This site poses a mixed chemical problem: acidic and basic side chains, many of them on loops, sit among tyrosines and an isoleucine, so a binder has to pair charges of both signs while covering nonpolar surface. The target is a lipocalin-like domain-containing protein from Bacteroidota, and the binder is an antibody Fv. All structures and outcomes here are computed, and none comes from an assay.

Target: MDVQNISGSYVYRSLLNSPYLGEDFYKLKFGEGLMTITQQENGDFTGDFDMGDNYLMTLEGTVYNDGTNTNFKMRAIGVDTTPTKGWIYDYQGIVVPDWPNGIDQILTVVGSVIRVVDHGISKAGVTATFYMVYRG

Starting Fv: VH: EVQLQQSGAELVKAGASVKLSCPASGLSFTFYATHWVKQRPEQGLEWIGRILPKYGDTKFDPKFQGKATITADTSSNTAYLQLSSLTSEDTAVYYCARDLEIALLYWGQGTTLTVSS VL: DIQMTQSSSSFSVSLGDRVTITCKATEDISTHLAWYQQKPGSAPRLLISGASNLSTGVPSRFSGSGSGKDYTLSITSLQTEDVATYYCQQGRGATDTFGGGTKLEIK

Co-folded model of the target and the binder:
């Protein structure tokens, strides 16, 4: 099965899903940083997530085509030697399809992220919306 | 471990300015906000403002506009509070704190500022 | 800006009491509410984040609840170490305002 190759470097951002228009935008910030993806021919991939200040996570996941969308699933696991030790986040989404008449379209992945386990006062089960924008 | 080691007590004359420091460690300095909180003797807590060091973005309570300036130095992981045109009303303990999950989880020990006439 | 009102400035309490401290916002703050404990001579300590999420190391006799504009901190079976001043703080708006504080005193 041919799957889209998404290998490369991405700008990652995620935002809490607030229904209040007046919410201070910077308080929505859930995560941000640079993700690097290395994909095999079967759609499985590994990668790294660097949030700065030695906040590092490793990435494992897969992309697959279901006939309509290129689906994206991923797990991020904290690096034990960094402050992210014990962190686990799960991702699900899609590779954003191109518009036939789009201009300057950039490879993008969008979806939902969930905190899988507690860490500190950060509670498991919190969800956000994420996007990854290809940069090279 | 998160640590906020505030600068020592200050005695400053009315009309002068002072700059208080809050070196931070343990929690990402650039990603998480640093807040400043004022507490006059035997009074409640007053939020002064905060800075997001990665972006340089600041917000202030309107009561402190023109009185307070908040800056950050990412090379030393230090946040600063500068207070201008000091009066006796500025005599207080000043806390720095780091937020996480829209709450002030980590607090410094406080810096006592005394403004003399 | 969003203002926070704590309905009582002080309570006289007895050991073992159930104590309830209330906080009201001028606008809906969608559980963006924290509670802090402060003892004399010390910095405040975070007790509750997100209106109801107990911070690490805080005894289970503390609990928080509320939604919209109205929030409550409860202490069951009051202990001597709970004698302190308690502050709420909203975090939804552009500013992060505190309530005026509620001091607990042993009678």
């Amino acid at each position: 099965m041919d799957v889209q190759n998404i290998s490369g470097s991405y700008v990652y951002r995620s935002l809490l899903n607030s229904p209040y228009l007046g919410e201070d935008f910077y308080k929505l910030k859930f995560g941000e940083g640079l993700m690097t993806i290395t994909q095999q021919e079967n759609g499985d991939f590994t990668g790294d997530f660097d949030m700065g200040d030695n906040y590092l996570m490793t990435l494992e996941g897969t992309v697959y085509n279901d006939g309509t969308n290129t689906n994206f699933k991923m797990r991020a696991i904290g690096v034990d030697t960094t402050p992210t030790k014990g962190w686990i986040y799960d991702y699900q989404g899609i590779v954003v399809p191109d518009w036939p008449n789009g201009i300057d379209q950039i490879l993008t992945v969008v979806g939902s992220v969930i905190r899988v386990v507690d860490h500190g006062i950060s509670k498991a089960g919190v969800t956000a919306t994420f996007y990854m924008v290809y940069r090279g | 471990e998160v640590q906020l080691q505030q600068s020592g007590a200050e005695l400053v004359k009315a009309g002068a300015s002072v700059k208080l420091s809050c070196p931070a460690s343990g929690l990402s300095f650039t990603f998480y906000a640093t807040h400043w909180v004022k507490q006059r003797p035997e009074q409640g807590l007053e939020w002064i403002g905060r800075i997001l060091p990665k972006y340089g973005d600041t917000k202030f309570d309107p009561k402190f506009q023109g009185k307070a300036t908040i800056t950050a130095d990412t090379s030393s992981n230090t946040a600063y509070l500068q207070l201008s045109s000091l009066t006796s009303e500025d005599t207080a303990v000043y806390y720095c704190a780091r937020d996480l999950e829209i709450a002030l989880l980590y607090w410094g020990q406080g810096t006592t500022l005394t403004v003399s006439s | 800006d969003i203002q926070m009102t704590q309905s009582s400035s002080s309570f006289s309490v007895s050991l073992g009491d159930r104590v309830t401290i209330t906080c009201k916002a001028t606008e809906d703050i969608s559980t963006h509410l924290a509670w802090y404990q402060q003892k004399p001579g010390s910095a405040p300590r975070l007790l509750i984040s997100g209106a109801s999420n107990l911070s690490t190391g805080v005894p289970s006799r503390f609990s928080g609840s509320g939604s919209g504009k109205d929030y409550t901190l409860s202490i069951t079976s009051l202990q001597t170490e709970d004698v302190a001043t308690y502050y709420c703080q909203q975090g939804r708006g552009a500013t992060d305002t505190f309530g005026g504080g509620t001091k607990l005193e042993i009678k």

Numbering is sequential along each chain, not Kabat. Each round edits the incumbent, meaning the best design so far.

## Round 1: CDR-H3

By the model's reckoning, heavy-chain E101Q/I102D binds far more weakly than the incumbent. Glu101 forms a salt bridge with target Arg115 and packs against target Ile121 and Ser122. Gln101 keeps only the hydrogen bond to Ser122, while Asp102 gives up a slight contact with target Lys27. The missing salt bridge is the likeliest cost.

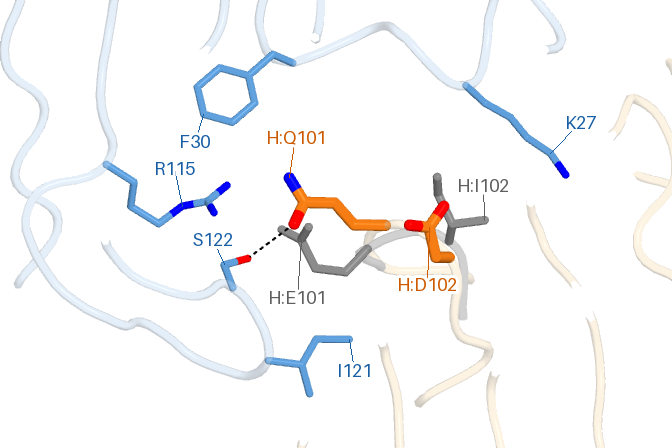
Heavy-chain E101Q/I102D near target Lys27, Arg115, Ile121 and Ser122, with old side chains gray, new ones orange and target residues blue. Each close-up shows one of several predicted models, with close polar atoms joined by dashes; the description keeps to bonds found in a majority of the models.

## Round 2: CDR-H1 and H3

Heavy-chain L27V/L105F appears to impair predicted binding. Position 27 grazes target Tyr55 either way, and Phe105 rests on target Ile121 as leucine does. However, heavy-chain Glu101 loses its own packing on Ile121, perhaps crowded by the ring.

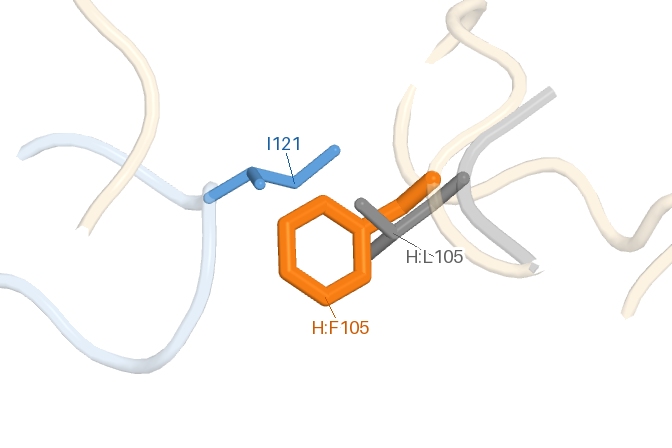
Heavy-chain L105F beside target Ile121.

## Round 3: CDR-L3

Predicted affinity following light-chain G91R/G93L falls sharply relative to the incumbent. Both glycines hydrogen-bond to target Lys27 through their backbones, and the variant has no reliable pose. Bulky side chains may obstruct that close approach, and arginine adds positive charge near a lysine.

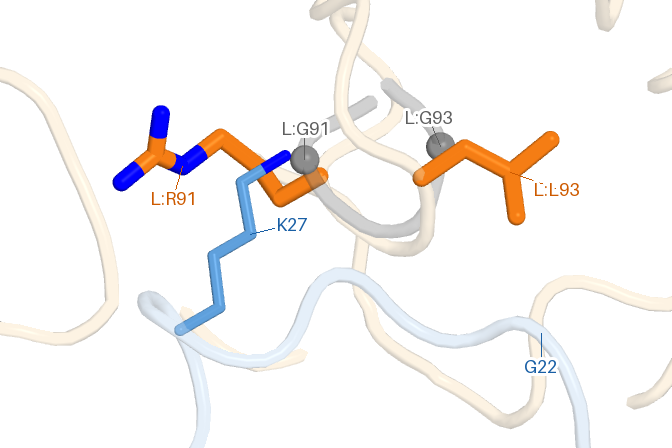
Light-chain G91R/G93L near target Gly22 and Lys27.

## Round 4: CDR-H1 and L3

With heavy-chain S28K and light-chain G91D in place, modelled binding is much weaker. Ser28 hydrogen-bonds to target Asp53 and Tyr55, and Gly91 to target Lys27. Both new charges look complementary on paper, yet the model cannot place the complex confidently. Fit may matter more than charge here.

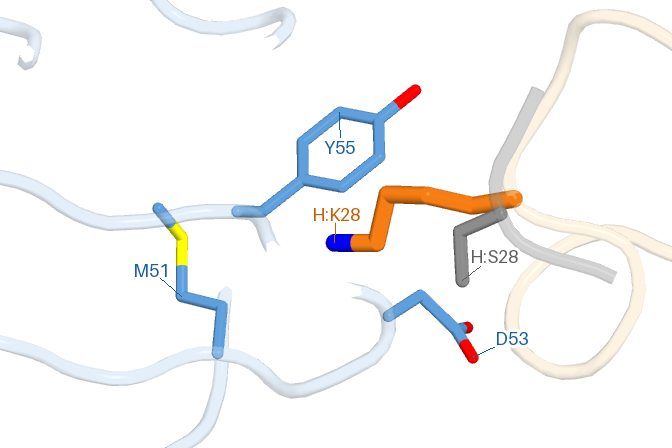
Heavy-chain S28K near target Met51, Asp53 and Tyr55.

## Round 5: CDR-H1 and H2

Honestly, heavy-chain S28T/Y55K looks like a big step backward in the prediction. Threonine keeps a hydroxyl for target Asp53 but adds a methyl, while lysine replaces a tyrosine that hydrogen-bonds to target Glu32. No trustworthy pose emerges to show which edit hurts.

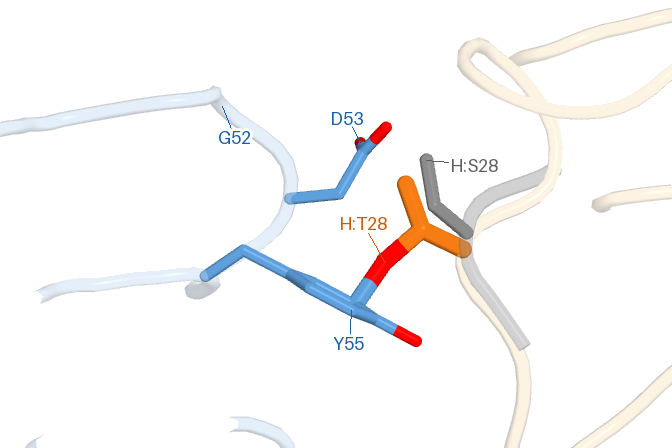
Heavy-chain S28T near target Gly52, Asp53 and Tyr55.

## Round 6: CDR-H2

The model rates heavy-chain R50H/D57E a far weaker binder, with no settled pose. Arg50 makes a salt bridge with target Asp24, whereas Asp57 has no steady contact. Histidine is shorter and mostly neutral, so position 50 is the natural suspect.

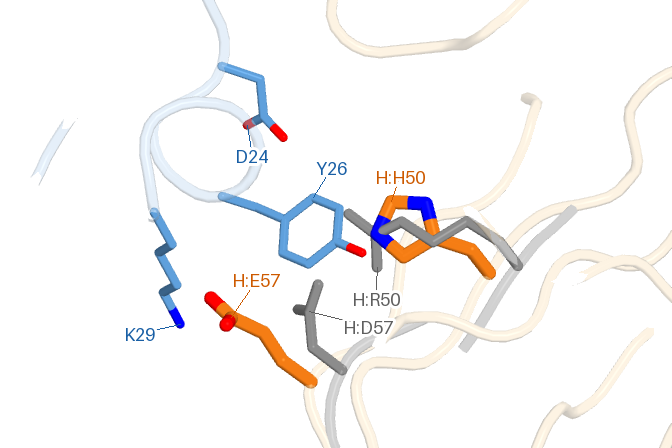
Heavy-chain R50H/D57E near target Asp24, Tyr26 and Lys29.

## Round 7: CDR-H1 and H2

Heavy-chain Y32E/Y55D appears to damage computed binding severely, leaving the pose uncertain. Heavy-chain Tyr32 packs against target Tyr55, and heavy-chain Tyr55 hydrogen-bonds to target Glu32. Two acids remove the aromatic surface, and one probably faces a like charge.

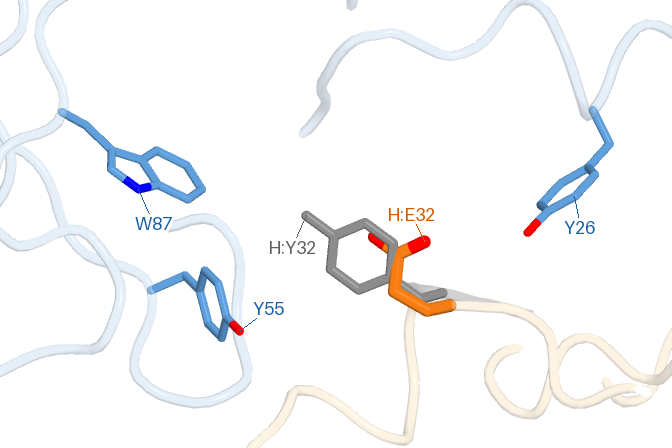
Heavy-chain Y32E near target Tyr26, Tyr55 and Trp87.

## Round 8: CDR-H1

Expected affinity after heavy-chain L27V/Y32F drops steeply, and no dependable pose remains. Leu27 only brushes target Tyr55, and phenylalanine keeps the ring that Tyr32 packs there. L27V also appears in the milder loss of round 2, which casts suspicion on the missing hydroxyl, but the contacts don't explain it.

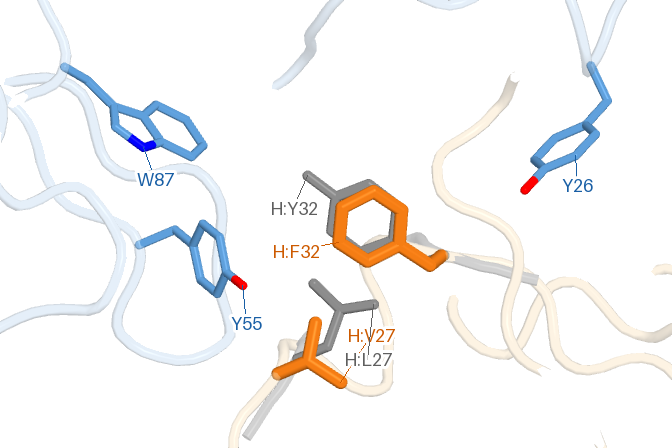
Heavy-chain L27V/Y32F near target Tyr26, Tyr55 and Trp87.

## Round 9: CDR-L1

With light-chain S30H/H32R, predicted binding is stronger than the incumbent's. Arg32 turns histidine's hydrogen bond with target Glu23 into a salt bridge. His30 still packs on target Tyr20, though without serine's hydrogen bond. Elsewhere, light-chain Arg92 loses its packing on Tyr20, and heavy-chain Asp99 gains packing on target Tyr26.

A long, reliably charged side chain plausibly suits Glu23, although neither edit is tested alone. Both carry forward.

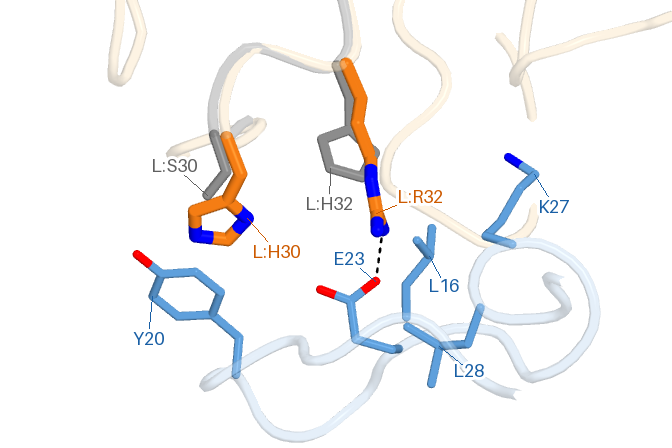
Light-chain S30H/H32R near target Tyr20, Glu23 and Lys27.

## Round 10: CDR-H1 and H3

Heavy-chain Y32Q/L100Y looks like a step backward in the model. Tyr100 keeps leucine's packing on target Ile121 and adds a hydrogen bond to target His119. But Gln32 leaves target Tyr55 and only skims target Tyr26, while heavy-chain Phe31 loses its packing on target Glu32. The lost aromatic contacts may outweigh the new bond.

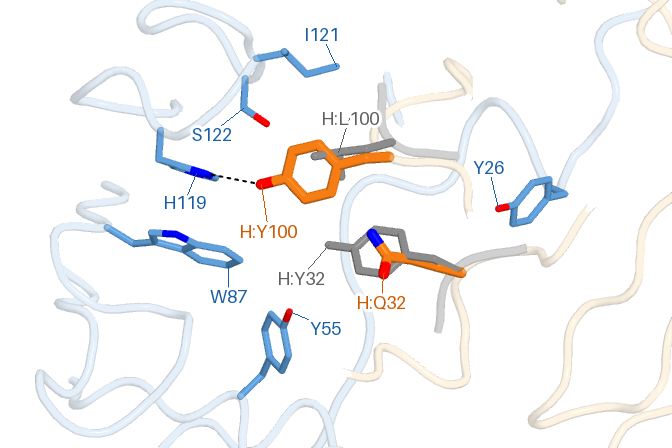
Heavy-chain Y32Q/L100Y near target Tyr26, Tyr55, His119 and Ile121.

## Round 11: CDR-H1 and H2

By the model's reckoning, heavy-chain A33L/R50K is a far weaker binder, with an unresolved pose. Ala33 packs on target Tyr26 and makes a backbone hydrogen bond to it, so leucine may be too bulky. Lysine keeps Arg50's charge for target Asp24 but lacks its reach and flat guanidinium group.

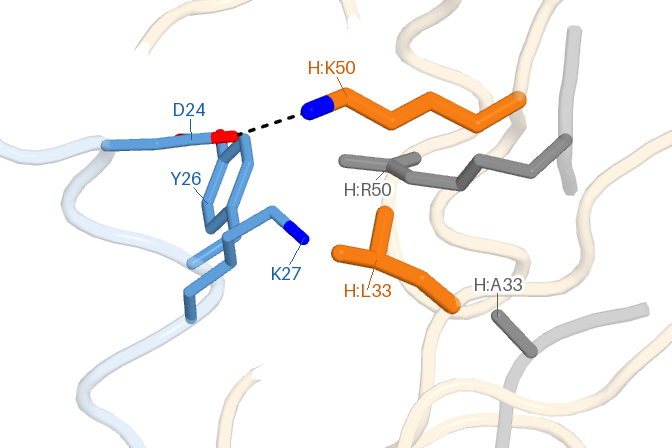
Heavy-chain A33L/R50K near target Asp24, Tyr26 and Lys27.

## Round 12: CDR-H1 and H2

Heavy-chain S28N/K59R appears to impair modelled binding badly. Arg59 turns a glancing contact with target Asp24 into a salt bridge. Asn28, however, merely packs on target Asp53, losing serine's hydrogen bonds and its contact with target Tyr55. Heavy-chain Thr30 also loses its hydrogen bonds to Asp53, and Ala33 its bond to target Tyr26. The larger residue at 28 probably displaces the loop.

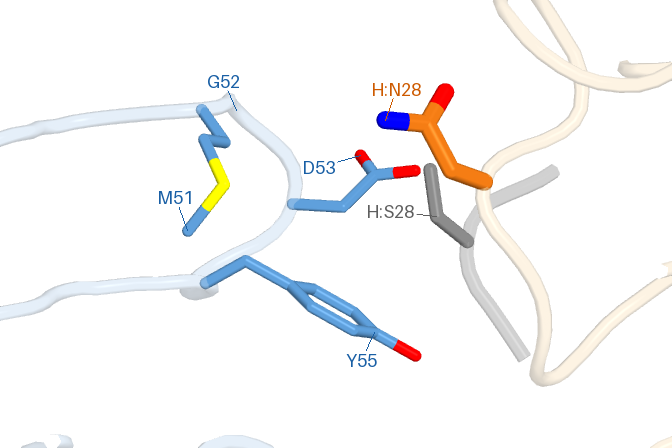
Heavy-chain S28N near target Met51, Asp53 and Tyr55.

## Round 13: CDR-H1 and H2

Predicted affinity following heavy-chain A33D/L52D increases over the incumbent's. Both aspartates keep the packing on target Tyr26 and hydrogen-bond to it, where previously only the Ala33 backbone did. Asp52 also forms a salt bridge with target Lys29. Heavy-chain Phe31 gains packing on target Met51 and Tyr55, while heavy-chain Ser28 and Phe29 lose some contacts around target Asp53 and Tyr55.

Short carboxylates seem to suit a tyrosine hydroxyl with a lysine nearby, though the credit belongs to the pair. Both join the incumbent.

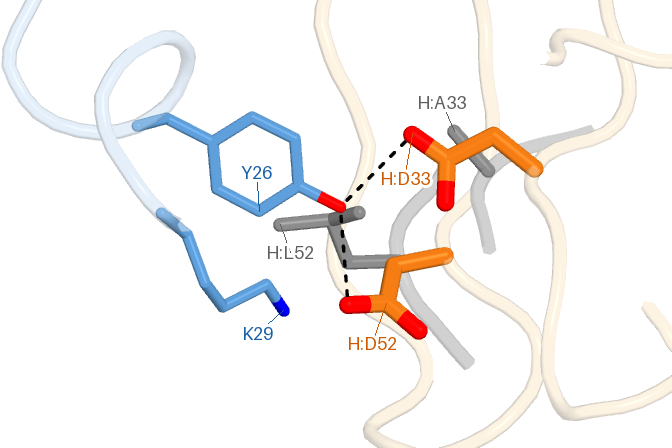
Heavy-chain A33D/L52D near target Tyr26 and Lys29.

## Round 14: CDR-H1 and L2

With heavy-chain Y32F and light-chain S55R, computed binding is far weaker and the pose is unreliable. In this incumbent, Tyr32 only grazes target Tyr55 and Trp87, and Ser55 grazes target Ile121. Such light contacts explain little, but this is the second large loss involving Y32F.

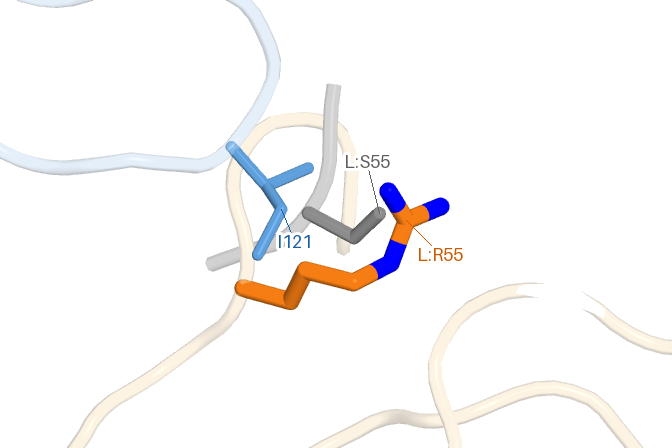
Light-chain S55R beside target Ile121.

## Round 15: CDR-H1 and L3

Honestly, heavy-chain S28G with light-chain G91A looks like a wash in the prediction. Gly28 gives up serine's hydrogen bond to target Asp53 and its packing on target Tyr55, but bonds to Tyr55 through the backbone. Heavy-chain Phe29 and Thr30 gain backbone bonds to Asp53, apparently compensating. Ala91 keeps the backbone bond to target Lys27. Both positions seem to tolerate very small residues, but the incumbent stays.

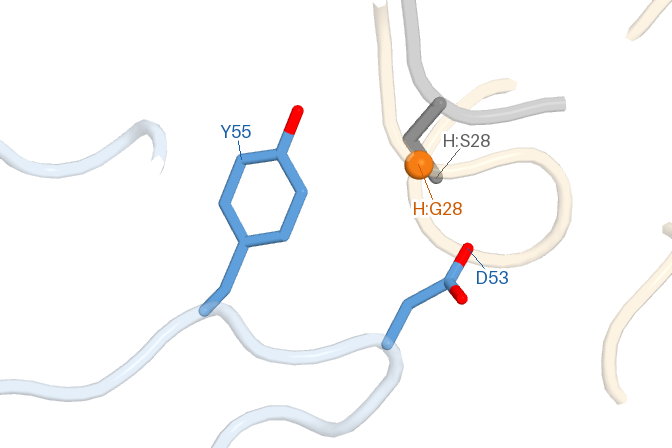
Heavy-chain S28G near target Asp53 and Tyr55.

## Round 16: CDR-H3 and L3

The model makes heavy-chain L105K with light-chain A94H a much weaker binder, without a credible pose. Leu105 packs on target Ile121, a poor partner for a charged lysine. Ala94 has only a marginal contact with target Asp24, though histidine's bulk could also contribute.

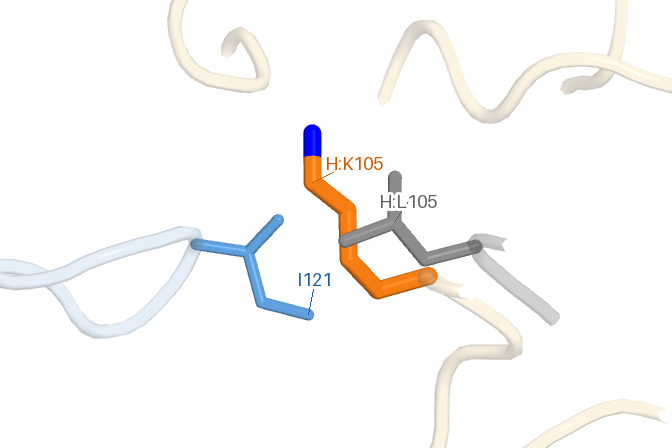
Heavy-chain L105K beside target Ile121.

## Round 17: CDR-H1

Heavy-chain F31P/D33Y appears to reduce predicted binding drastically, and no convincing pose is found. Proline removes the ring that packs on target Met51, Tyr55 and Trp87, and it constrains the backbone. Tyrosine replaces the compact aspartate bonded to target Tyr26. Either could be enough.

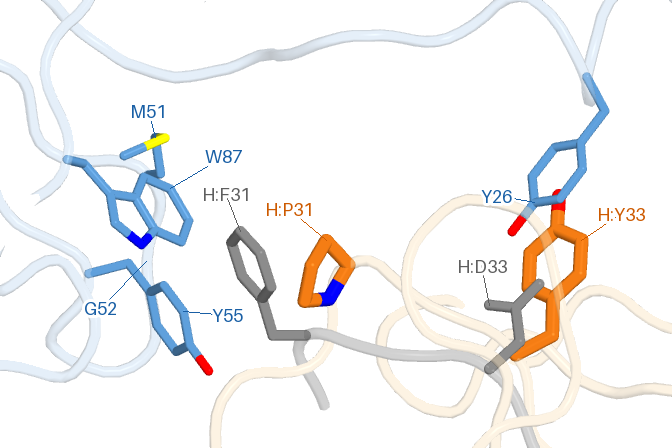
Heavy-chain F31P/D33Y laid onto the incumbent's pose, near target Tyr26, Met51, Tyr55 and Trp87.

## The resulting design

The best design is the round 13 variant, carrying light-chain S30H/H32R and heavy-chain A33D/L52D. It is predicted to bind far better than the starting Fv, with a confidently modelled interface.

Final Fv: VH: EVQLQQSGAELVKAGASVKLSCPASGLSFTFYDTHWVKQRPEQGLEWIGRIDPKYGDTKFDPKFQGKATITADTSSNTAYLQLSSLTSEDTAVYYCARDLEIALLYWGQGTTLTVSS VL: DIQMTQSSSSFSVSLGDRVTITCKATEDIHTRLAWYQQKPGSAPRLLISGASNLSTGVPSRFSGSGSGKDYTLSITSLQTEDVATYYCQQGRGATDTFGGGTKLEIK

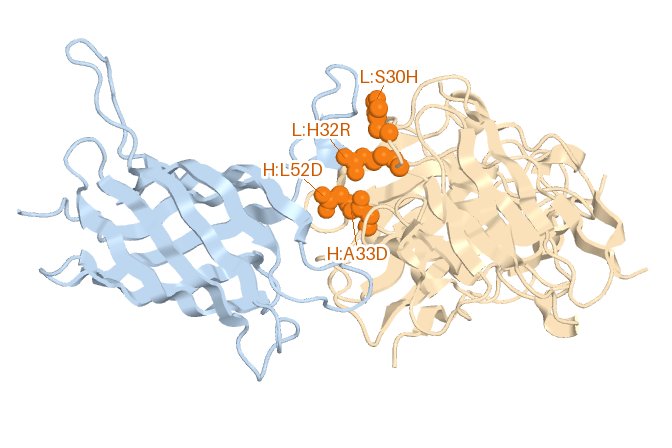
The final complex, with the target pale blue, the binder pale orange and side chains that differ from the start as orange spheres.

## What this target wants

The predictions favor charges matched to particular partners: light-chain Arg32 for target Glu23, light-chain Asp96 for target Lys27, heavy-chain Glu101 for target Arg115 and heavy-chain Lys54 for target Glu32, which heavy-chain Tyr55 also hydrogen-bonds. Around target Tyr26 and Lys29, they favor short acids at heavy-chain 33 and 52, with heavy-chain Arg50 retained and now packing on Tyr26.

For packing, they favor heavy-chain Phe31 against target Met51, Tyr55 and Trp87, heavy-chain Leu100 and Leu105 against target Ile121, and light-chain His30 against target Tyr20. Heavy-chain 28, beside target Asp53, and light-chain 91 and 93, whose backbones meet target Lys27, are best kept very small.

They argue against bulk at those small positions or at heavy-chain 33, against neutralizing heavy-chain Glu101 or charging heavy-chain 105, and against replacing heavy-chain Tyr32 or Arg50 even conservatively. Since every edit comes in a pair, each single-position preference remains an inference.